# Nanobody swaps against a class I SAM-dependent methyltransferase

The nanobody covered a patch near the N-terminus of its target, a class I SAM-dependent methyltransferase from Actinomycetes. There, two helices and their adjoining loops offered a hydrophobic strip bordered by mostly acidic side chains. All structures and binding effects described here were computed, not measured.

Target sequence: MAGPADRIAWAVETMRVDPSDRVLEVGCGHGVAVTLIAEQLDGGRIVGVDRSPKMVAAAARRNAAFVESGVATFHCAELADLDLTGEFDKVLGIHVPVFARGEPARELAALRTRLTRGGLLFLSYQPLEPGHVPSIADRLSAVLNDNGFGVRNVAIADLPSGTTLCVTAEIA

Starting nanobody: EVQLVESGGGLVQAGESLRLSCAASGSISRAFRAGWYRQPPGKQREGVAAIYGSIIIIYAESVKGRFAISKANAKNTVYLQMNSLRPEDTAVYYCKVQLRGQDYWGQGTQVTVSS

The predicted pose of the binder on its target:
Amino acid sequence: MAGPADRIAWAVETMRVDPSDRVLEVGCGHGVAVTLIAEQLDGGRIVGVDRSPKMVAAAARRNAAFVESGVATFHCAELADLDLTGEFDKVLGIHVPVFARGEPARELAALRTRLTRGGLLFLSYQPLEPGHVPSIADRLSAVLNDNGFGVRNVAIADLPSGTTLCVTAEIA
Amino acid sequence: EVQLVESGGGLVQAGESLRLSCAASGSISRAFRAGWYRQPPGKQREGVAAIYGSIIIIYAESVKGRFAISKANAKNTVYLQMNSLRPEDTAVYYCKVQLRGQDYWGQGTQVTVSS
Repeated sequence: MAGPADRIAWAVETMRVDPSDRVLEVGCGHGVAVTLIAEQLDGGRIVGVDRSPKMVAAAARRNAAFVESGVATFHCAELADLDLTGEFDKVLGIHVPVFARGEPARELAALRTRLTRGGLLFLSYQPLEPGHVPSIADRLSAVLNDNGFGVRNVAIADLPSGTTLCVTAEIA
Repeated sequence: EVQLVESGGGLVQAGESLRLSCAASGSISRAFRAGWYRQPPGKQREGVAAIYGSIIIIYAESVKGRFAISKANAKNTVYLQMNSLRPEDTAVYYCKVQLRGQDYWGQGTQVTVSS
């Protein structure tokens, strides 16, 4: 359970999920964070999005009971092209590359239209080099500020798997 | 609001076992995290073991292979089985639960391991 399990658990911990939350995970991969979040929900919902059909299929299999109950749903899509109805209280992205090193204006615009008033965006990264954490945090903060978000908090933890950060942002 | 009450502490000899219980006043089936922390004499509180949801269990390196955490949702109770106890395991042990986005702590139970 070492490695990705501890950094995923920590990222979800920072979200402080409420049972009624509507949650979106972008880049959901195999759906481990979806499981951790869905297990907390009572009245809320979680949507997982990944551009890889293989990942979406794996995430849906992992979360089959939640899919069957309607607590979790999955979509295969690019983040910039996301076509979802409704709004989300919390959005999670773990290791989503476009925010750390790409040009995420379209992606952030899409997320901005999907957040509720007071909704929060959580972006979490564990770089291979721990010394890169400050520069990644600075990059994320600048990118978010330039695209209509305000940074609420930057959390950093030294986990057994490595130094990990999570930036919490809200619509500016 | 949930209240947590720890029990099962006591004085034991090195090499013996203890089982701690943390009884919750309400349901913990939806808890994000249930876990145990300890505060050794004169030291800061440190994490010992945690269960995240139904799928992730994490132990402090110093207790791996000796301690086992479990959660009985039907009994609203979190357990810590502590085997092969050592004098350095002497501490006040605290239960902690994160539920509905909030942290709840127990009052603690003393474990003393004599040489």

Numbering runs sequentially along each chain, without an antibody numbering scheme. At the start, the binder's CDR1 set F32 against target A9, V12, E13, L36 and Q40, with R30 and R33 making polar contacts alongside. CDR2 lay across both helices, while CDR3 reached the target loop from R16 to P19. Each variant was made from the running best and compared with it, beginning with this design.

## 1. R100S

R100S was predicted to leave binding about the same. In CDR3, the arginine had packed against target P19, and serine did so too, suggesting that this contact needed neither a long side chain nor a positive charge. The starting design remained the running best.

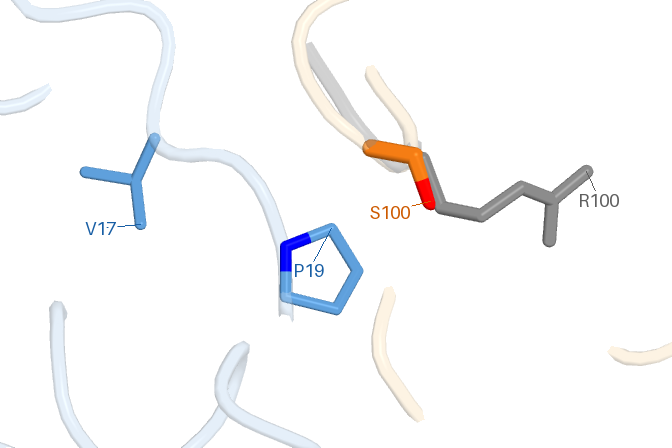
R100S beside target V17 and P19, with the old side chain in gray, the new one in orange and target residues in blue. Dashes in these pictures mark polar contacts in a single prediction; the text goes by what most predictions agree on, which may be fewer bonds.

## 2. S54N

S54N was expected to hurt binding and was not kept. This CDR2 serine had hydrogen-bonded to target E39 through both its backbone and its side chain, whereas asparagine retained only the backbone bond. The short hydroxyl probably met the glutamate at a distance that the longer amide could not match.

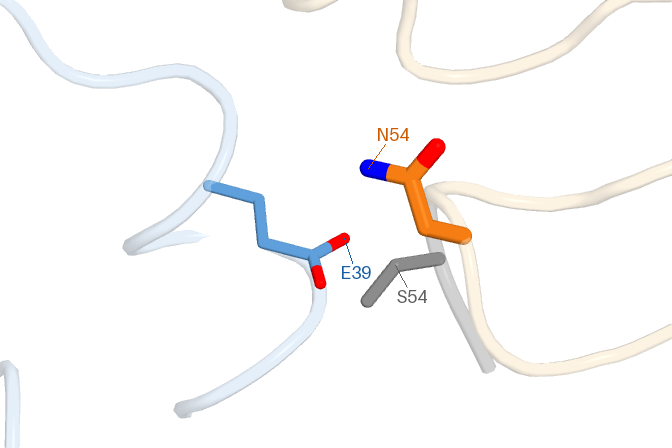
S54N with target E39.

## 3. Q98R

With Q98R, the nanobody was predicted to bind far more weakly. The CDR3 glutamine had hydrogen-bonded to target R16 and rested against it, but the variant could not be placed reliably. Bringing another positive charge toward R16 may have contributed. Q98 stayed.

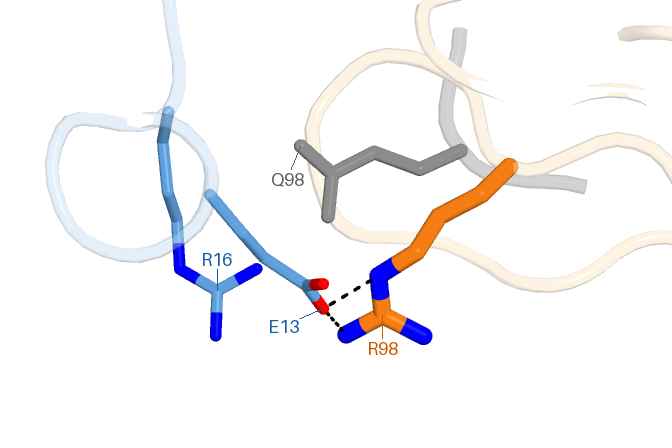
Q98R near target E13 and R16.

## 4. G53D+G101L+D103E

G53D+G101L+D103E was computed to be strongly unfavorable and was discarded. No dependable binding arrangement emerged. Binder G53 had only grazed target L36 and E39, G101 had made a backbone hydrogen bond with V17, and D103 had formed a salt bridge with R16. An aspartate near E39 could have been repelled, but the swaps' effects could not be separated.

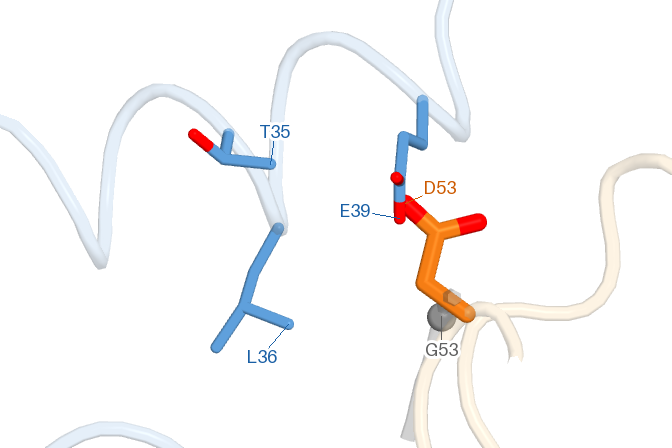
G53D near target T35, L36 and E39, with the variant overlaid on the earlier design's pose.

## 5. Y52H

Y52H was expected to hurt considerably, so tyrosine stayed. Its ring, in CDR2, had lain against target A9, and with histidine the nanobody's position became uncertain. A smaller, more polar ring may have covered the alanine's methyl group less well.

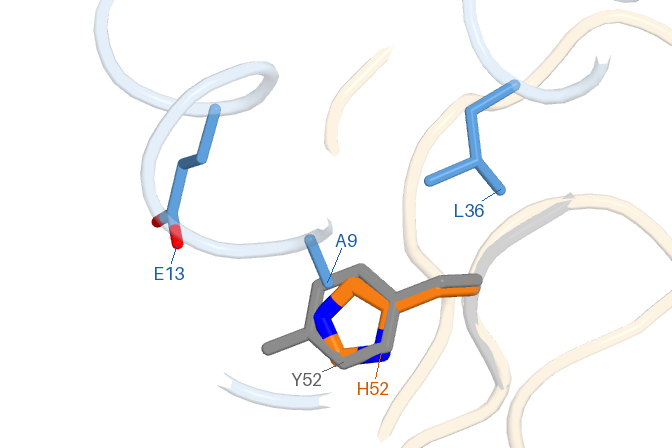
Y52H among target A9, E13 and L36.

## 6. Q98T

The Q98T variant was predicted to bind much more weakly and was set aside. It yielded no trustworthy model of the complex. Threonine is short and branched, and probably could not reach target R16 as glutamine had. Together with Q98R, this suggested that both reach and a neutral polar tip mattered here.

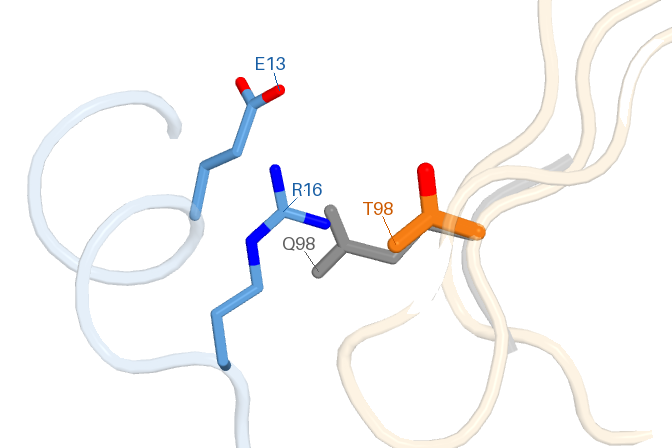
Q98T near target E13 and R16, superimposed on the earlier design's pose.

## 7. R30L+F32H+Y52L

For R30L+F32H+Y52L, the computed effect was very unfavorable, and none of the swaps was kept. The binding geometry was left unresolved. Binder R30 had hydrogen-bonded to the backbone of target L41 and leaned on D42, F32 had covered the strip between the helices, and Y52 had contacted A9. Leucine side chains cannot form hydrogen bonds and histidine is more polar than phenylalanine, so several causes were possible.

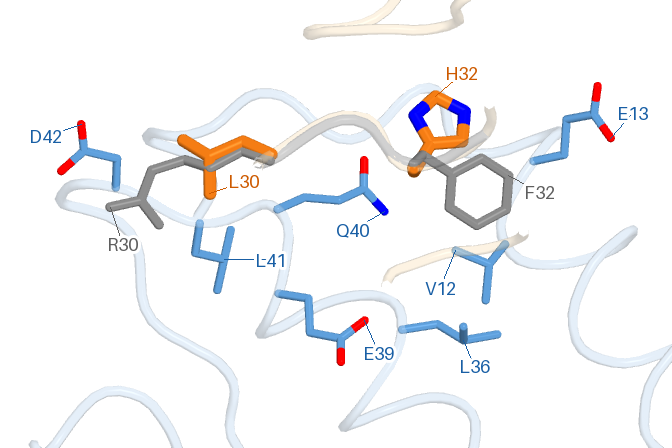
R30L+F32H with target V12, E13, L36 and E39 to D42, laid over the earlier design's pose.

## 8. R30L+F32R+Q98Y

R30L+F32R+Q98Y was expected to hurt binding severely and was dropped. No convincing complex was obtained. The variant put a charge where phenylalanine had met target V12 and L36, and also replaced the binder's hydrogen-bonding partners for L41 and R16. Any of these changes could have been costly.

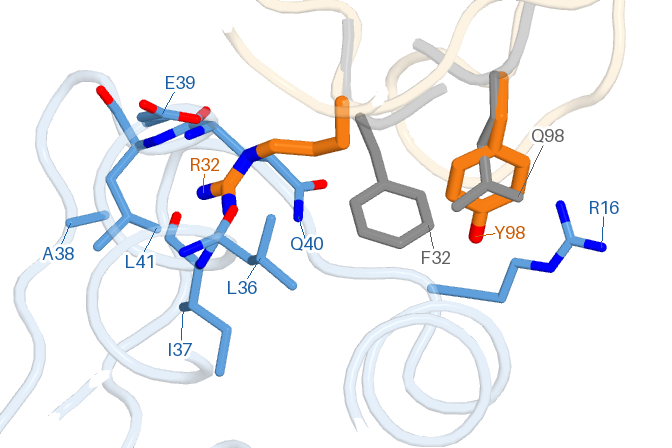
F32R+Q98Y with target R16 and L36 to L41, overlaid on the earlier design's pose.

## 9. I58K

I58K was computed to be highly unfavorable, leaving the starting design as the running best. The isoleucine, in CDR2, had packed against target D6. Although lysine might seem a natural partner for an aspartate, the variant had no well-defined position on the target. The old contact did not explain so large an effect.

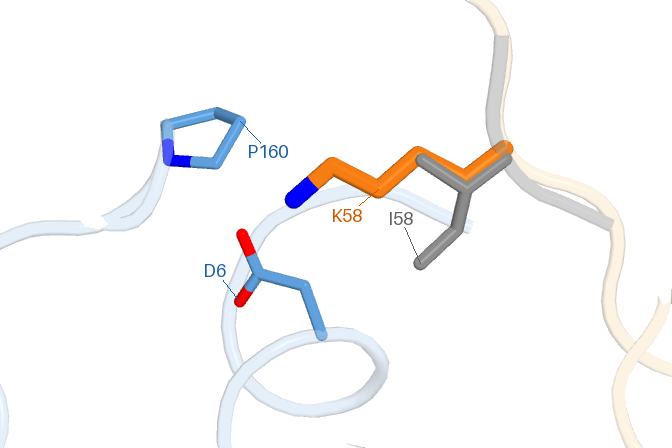
I58K near target D6 and P160, superimposed on the earlier design's pose.

## 10. F32S+R33K+I57T

F32S+R33K+I57T was predicted to bind more tightly and became the running best. Binder S32 gave up the broad packing of phenylalanine but touched and hydrogen-bonded to target Q40. K33 preserved the salt bridge to E13 and also packed against it. I57 had scarcely reached target M1, and T57 had no persistent contact.

Elsewhere, binder Y52 gained a hydrogen bond and packing with E13, R30 settled against Q40, and Q98 let go of R16. The new polar contacts may have outweighed the losses, though this comparison could not credit any one swap.

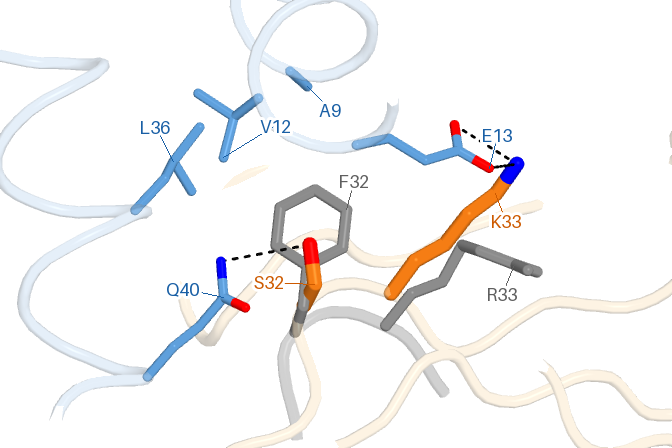
F32S+R33K with target A9, V12, E13, L36 and Q40.

## 11. K33H+Q98N+D103W

A large loss in binding was predicted for K33H+Q98N+D103W, which was not retained. The nanobody could not be positioned with any certainty. In the running best, K33 and D103 had formed salt bridges with target E13 and R16, respectively, while Q98 had hydrogen-bonded to the E13 backbone. Histidine is mostly neutral, tryptophan is uncharged and asparagine is shorter than glutamine, so each of those interactions was at risk.

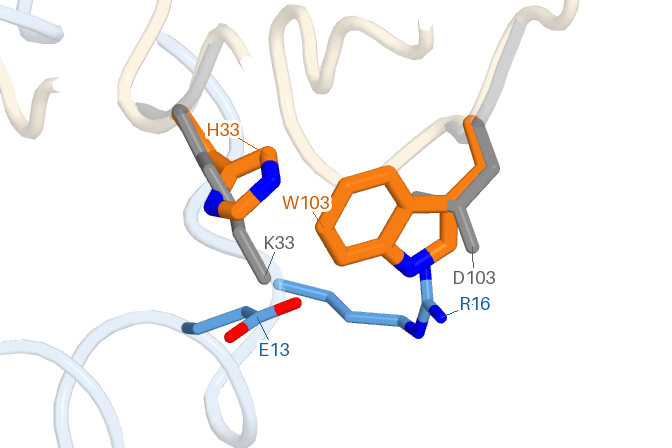
K33H+D103W beside target E13 and R16, laid over the earlier design's pose.

## 12. K33R

Restoring arginine through K33R was expected to hurt a great deal, so lysine stayed. Arginine still formed the salt bridge with target E13 but lacked lysine's packing on it, and binder S32 lost its hydrogen bond to Q40. The bulkier tip may have unsettled CDR1 in this setting. These modest contact changes explained the size of the effect only in part.

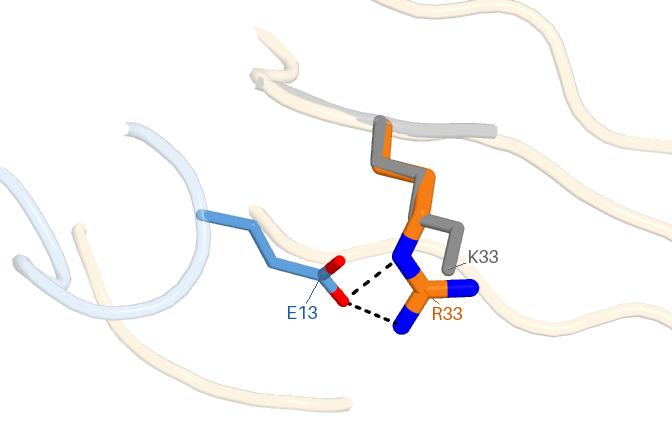
K33R with target E13.

## 13. S32L

S32L was computed to be favorable and was carried forward in the new running best. Serine had engaged only target Q40, whereas leucine packed against V12, E13, L36 and Q40, recovering much of the surface that phenylalanine once covered.

Burying that nonpolar surface probably repaid the loss of serine's hydrogen bond. Other binder contacts also disappeared: R30 with target Q40, I58 with P160, and the G101 backbone bond with R16.

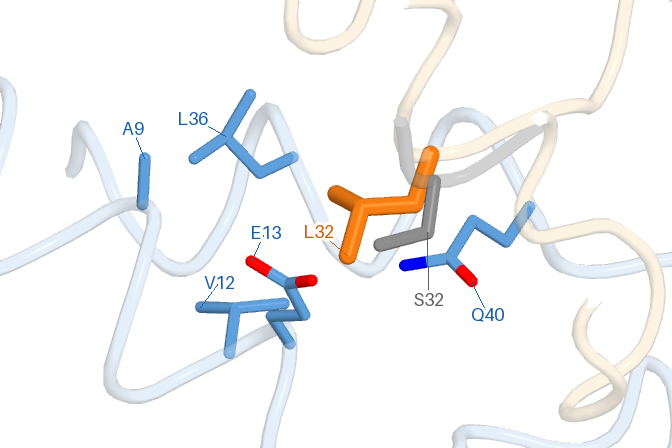
S32L among target A9, V12, E13, L36 and Q40.

## 14. I56L

With I56L, the nanobody was predicted to bind more tightly, and this variant took over as the running best. In CDR2, isoleucine had touched target A5 and L36, while leucine touched A5 and D6. Binder I55 gained packing on target V32, R30 returned to Q40, and I58 left D6.

The two residues are the same size, but leucine branches farther from the backbone. That difference in shape may have let the loop sit better across the helices.

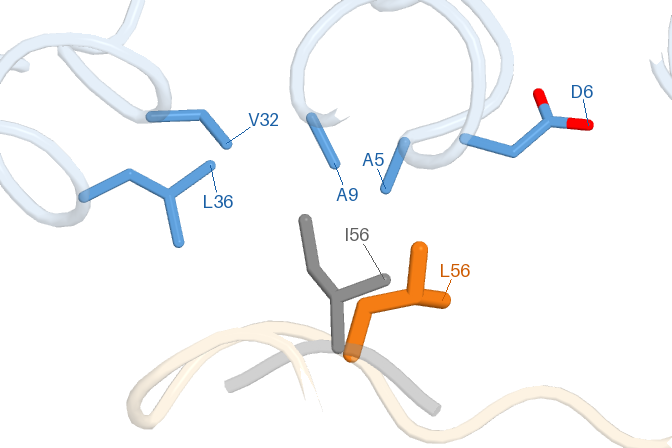
I56L with target A5, D6, A9, V32 and L36.

## 15. R30S+K33E+Y52H

R30S+K33E+Y52H was expected to hurt badly and was not adopted. It gave no reliable binding arrangement. Binder R30 had contacted target Q40, L41 and D42, while K33 and Y52 had both bonded to E13. Replacing lysine with glutamate plausibly turned attraction into repulsion. However, Y52H alone had already been computed to be very unfavorable in the starting design, so the charge reversal could not take all the blame.

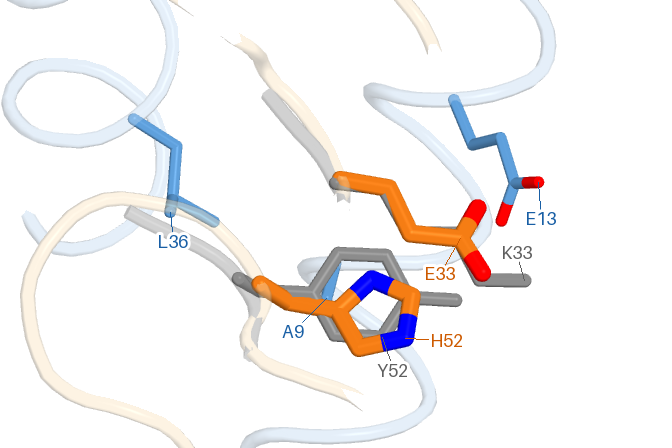
K33E+Y52H near target A9, E13 and L36, overlaid on the earlier design's pose.

## 16. G101E

The computed effect of G101E was unfavorable, and glycine was retained. The backbone hydrogen bond to target V17 vanished. Glutamate instead packed on R16 and D18 and formed a salt bridge with K90, while binder Q98 regained its hydrogen bond and packing with R16.

The new carboxylate also sat close to target D18 and D21. Repulsion from these acids, along with the lost backbone bond, probably outweighed the added contacts.

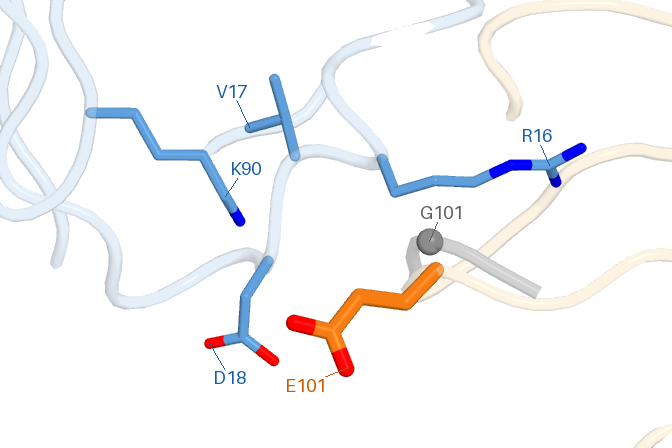
G101E with target R16, V17, D18 and K90.

## 17. Y52D

The Y52D variant was predicted to bind far more weakly and was discarded. Its placement on the target was uncertain. Tyrosine had covered target A9 and hydrogen-bonded to E13, whereas aspartate offered no ring and the same charge as E13. Together with Y52H, this suggested that the position needed tyrosine's size and reach.

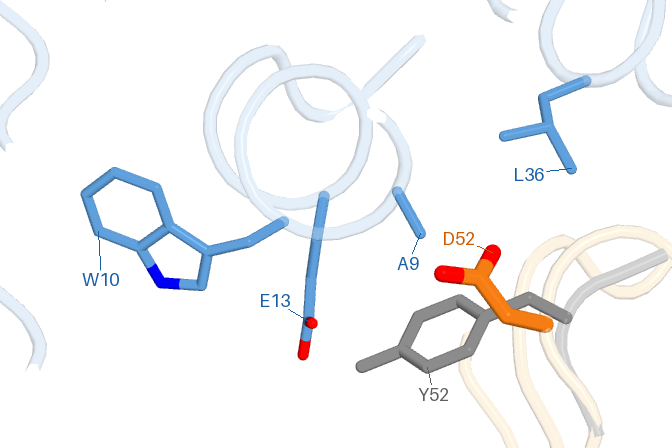
Y52D among target A9, W10, E13 and L36.

## 18. L32A+G53Y+S54G

L32A+G53Y+S54G was computed to be strongly unfavorable, so the running best stood. No credible complex emerged. Alanine shortened the side chain that had covered target V12 and L36, tyrosine added bulk where glycine had just brushed L36 and E39, and S54G removed the hydroxyl that bonded to E39. Lost contacts and crowding were both plausible, but could not be told apart.

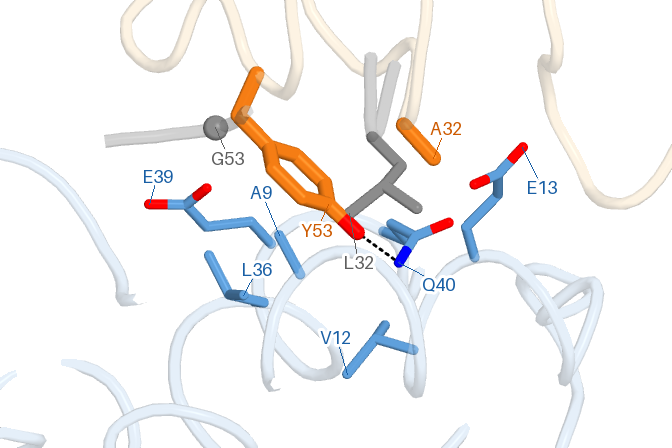
L32A+G53Y with target A9, V12, E13, L36, E39 and Q40.

## The resulting design

The best design overall came from variant 14 and carried F32L+R33K+I56L+I57T relative to the start. It was predicted to bind far more tightly than the starting nanobody, with a confidently modelled interface.

Final nanobody: EVQLVESGGGLVQAGESLRLSCAASGSISRALKAGWYRQPPGKQREGVAAIYGSILTIYAESVKGRFAISKANAKNTVYLQMNSLRPEDTAVYYCKVQLRGQDYWGQGTQVTVSS

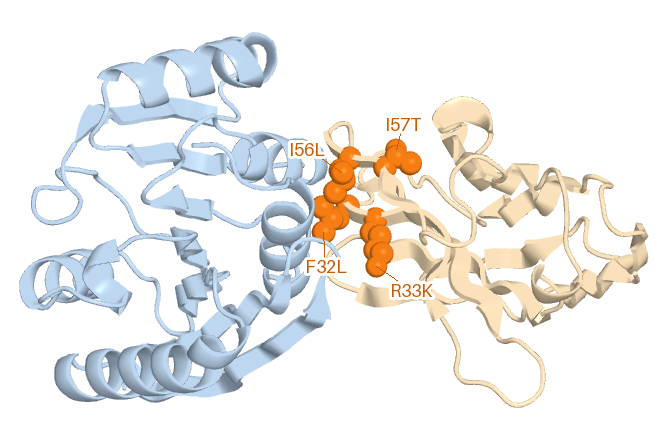
The whole final complex, with the target in pale blue, the binder in pale orange and side chains that differ from the start as orange spheres.

## What this target wants from a binder

The predictions favored nonpolar side chains across the two helices: binder L32 over target V12 and L36, I55 against V32, T35 and L36, and L56 against A5 and D6. Leucine was preferred to serine at position 32 and to isoleucine at 56, but was never compared directly with the original F32.

Around this core, they favored polar groups of the right length. Target E13 was met by a lysine at binder position 33, a tyrosine at 52 that also covered A9, and a glutamine at 98 that reached its backbone. Target E39 suited the small hydroxyl of S54, and G101 allowed a backbone bond to V17. Binder R30 and D103 held the L41 backbone and R16, respectively, though neither was tested alone. Position 100 tolerated serine.

The predictions argued against smaller, more polar replacements for Y52, asparagine at 54, lysine at 58, arginine or threonine at 98, and glutamate at 101 beside target D18 and D21. Arginine at 33 was also disfavored when tested beside S32. On this surface, an available opposite charge was not enough, and the favored side chains also appeared to fit the space and spare their neighbors' contacts.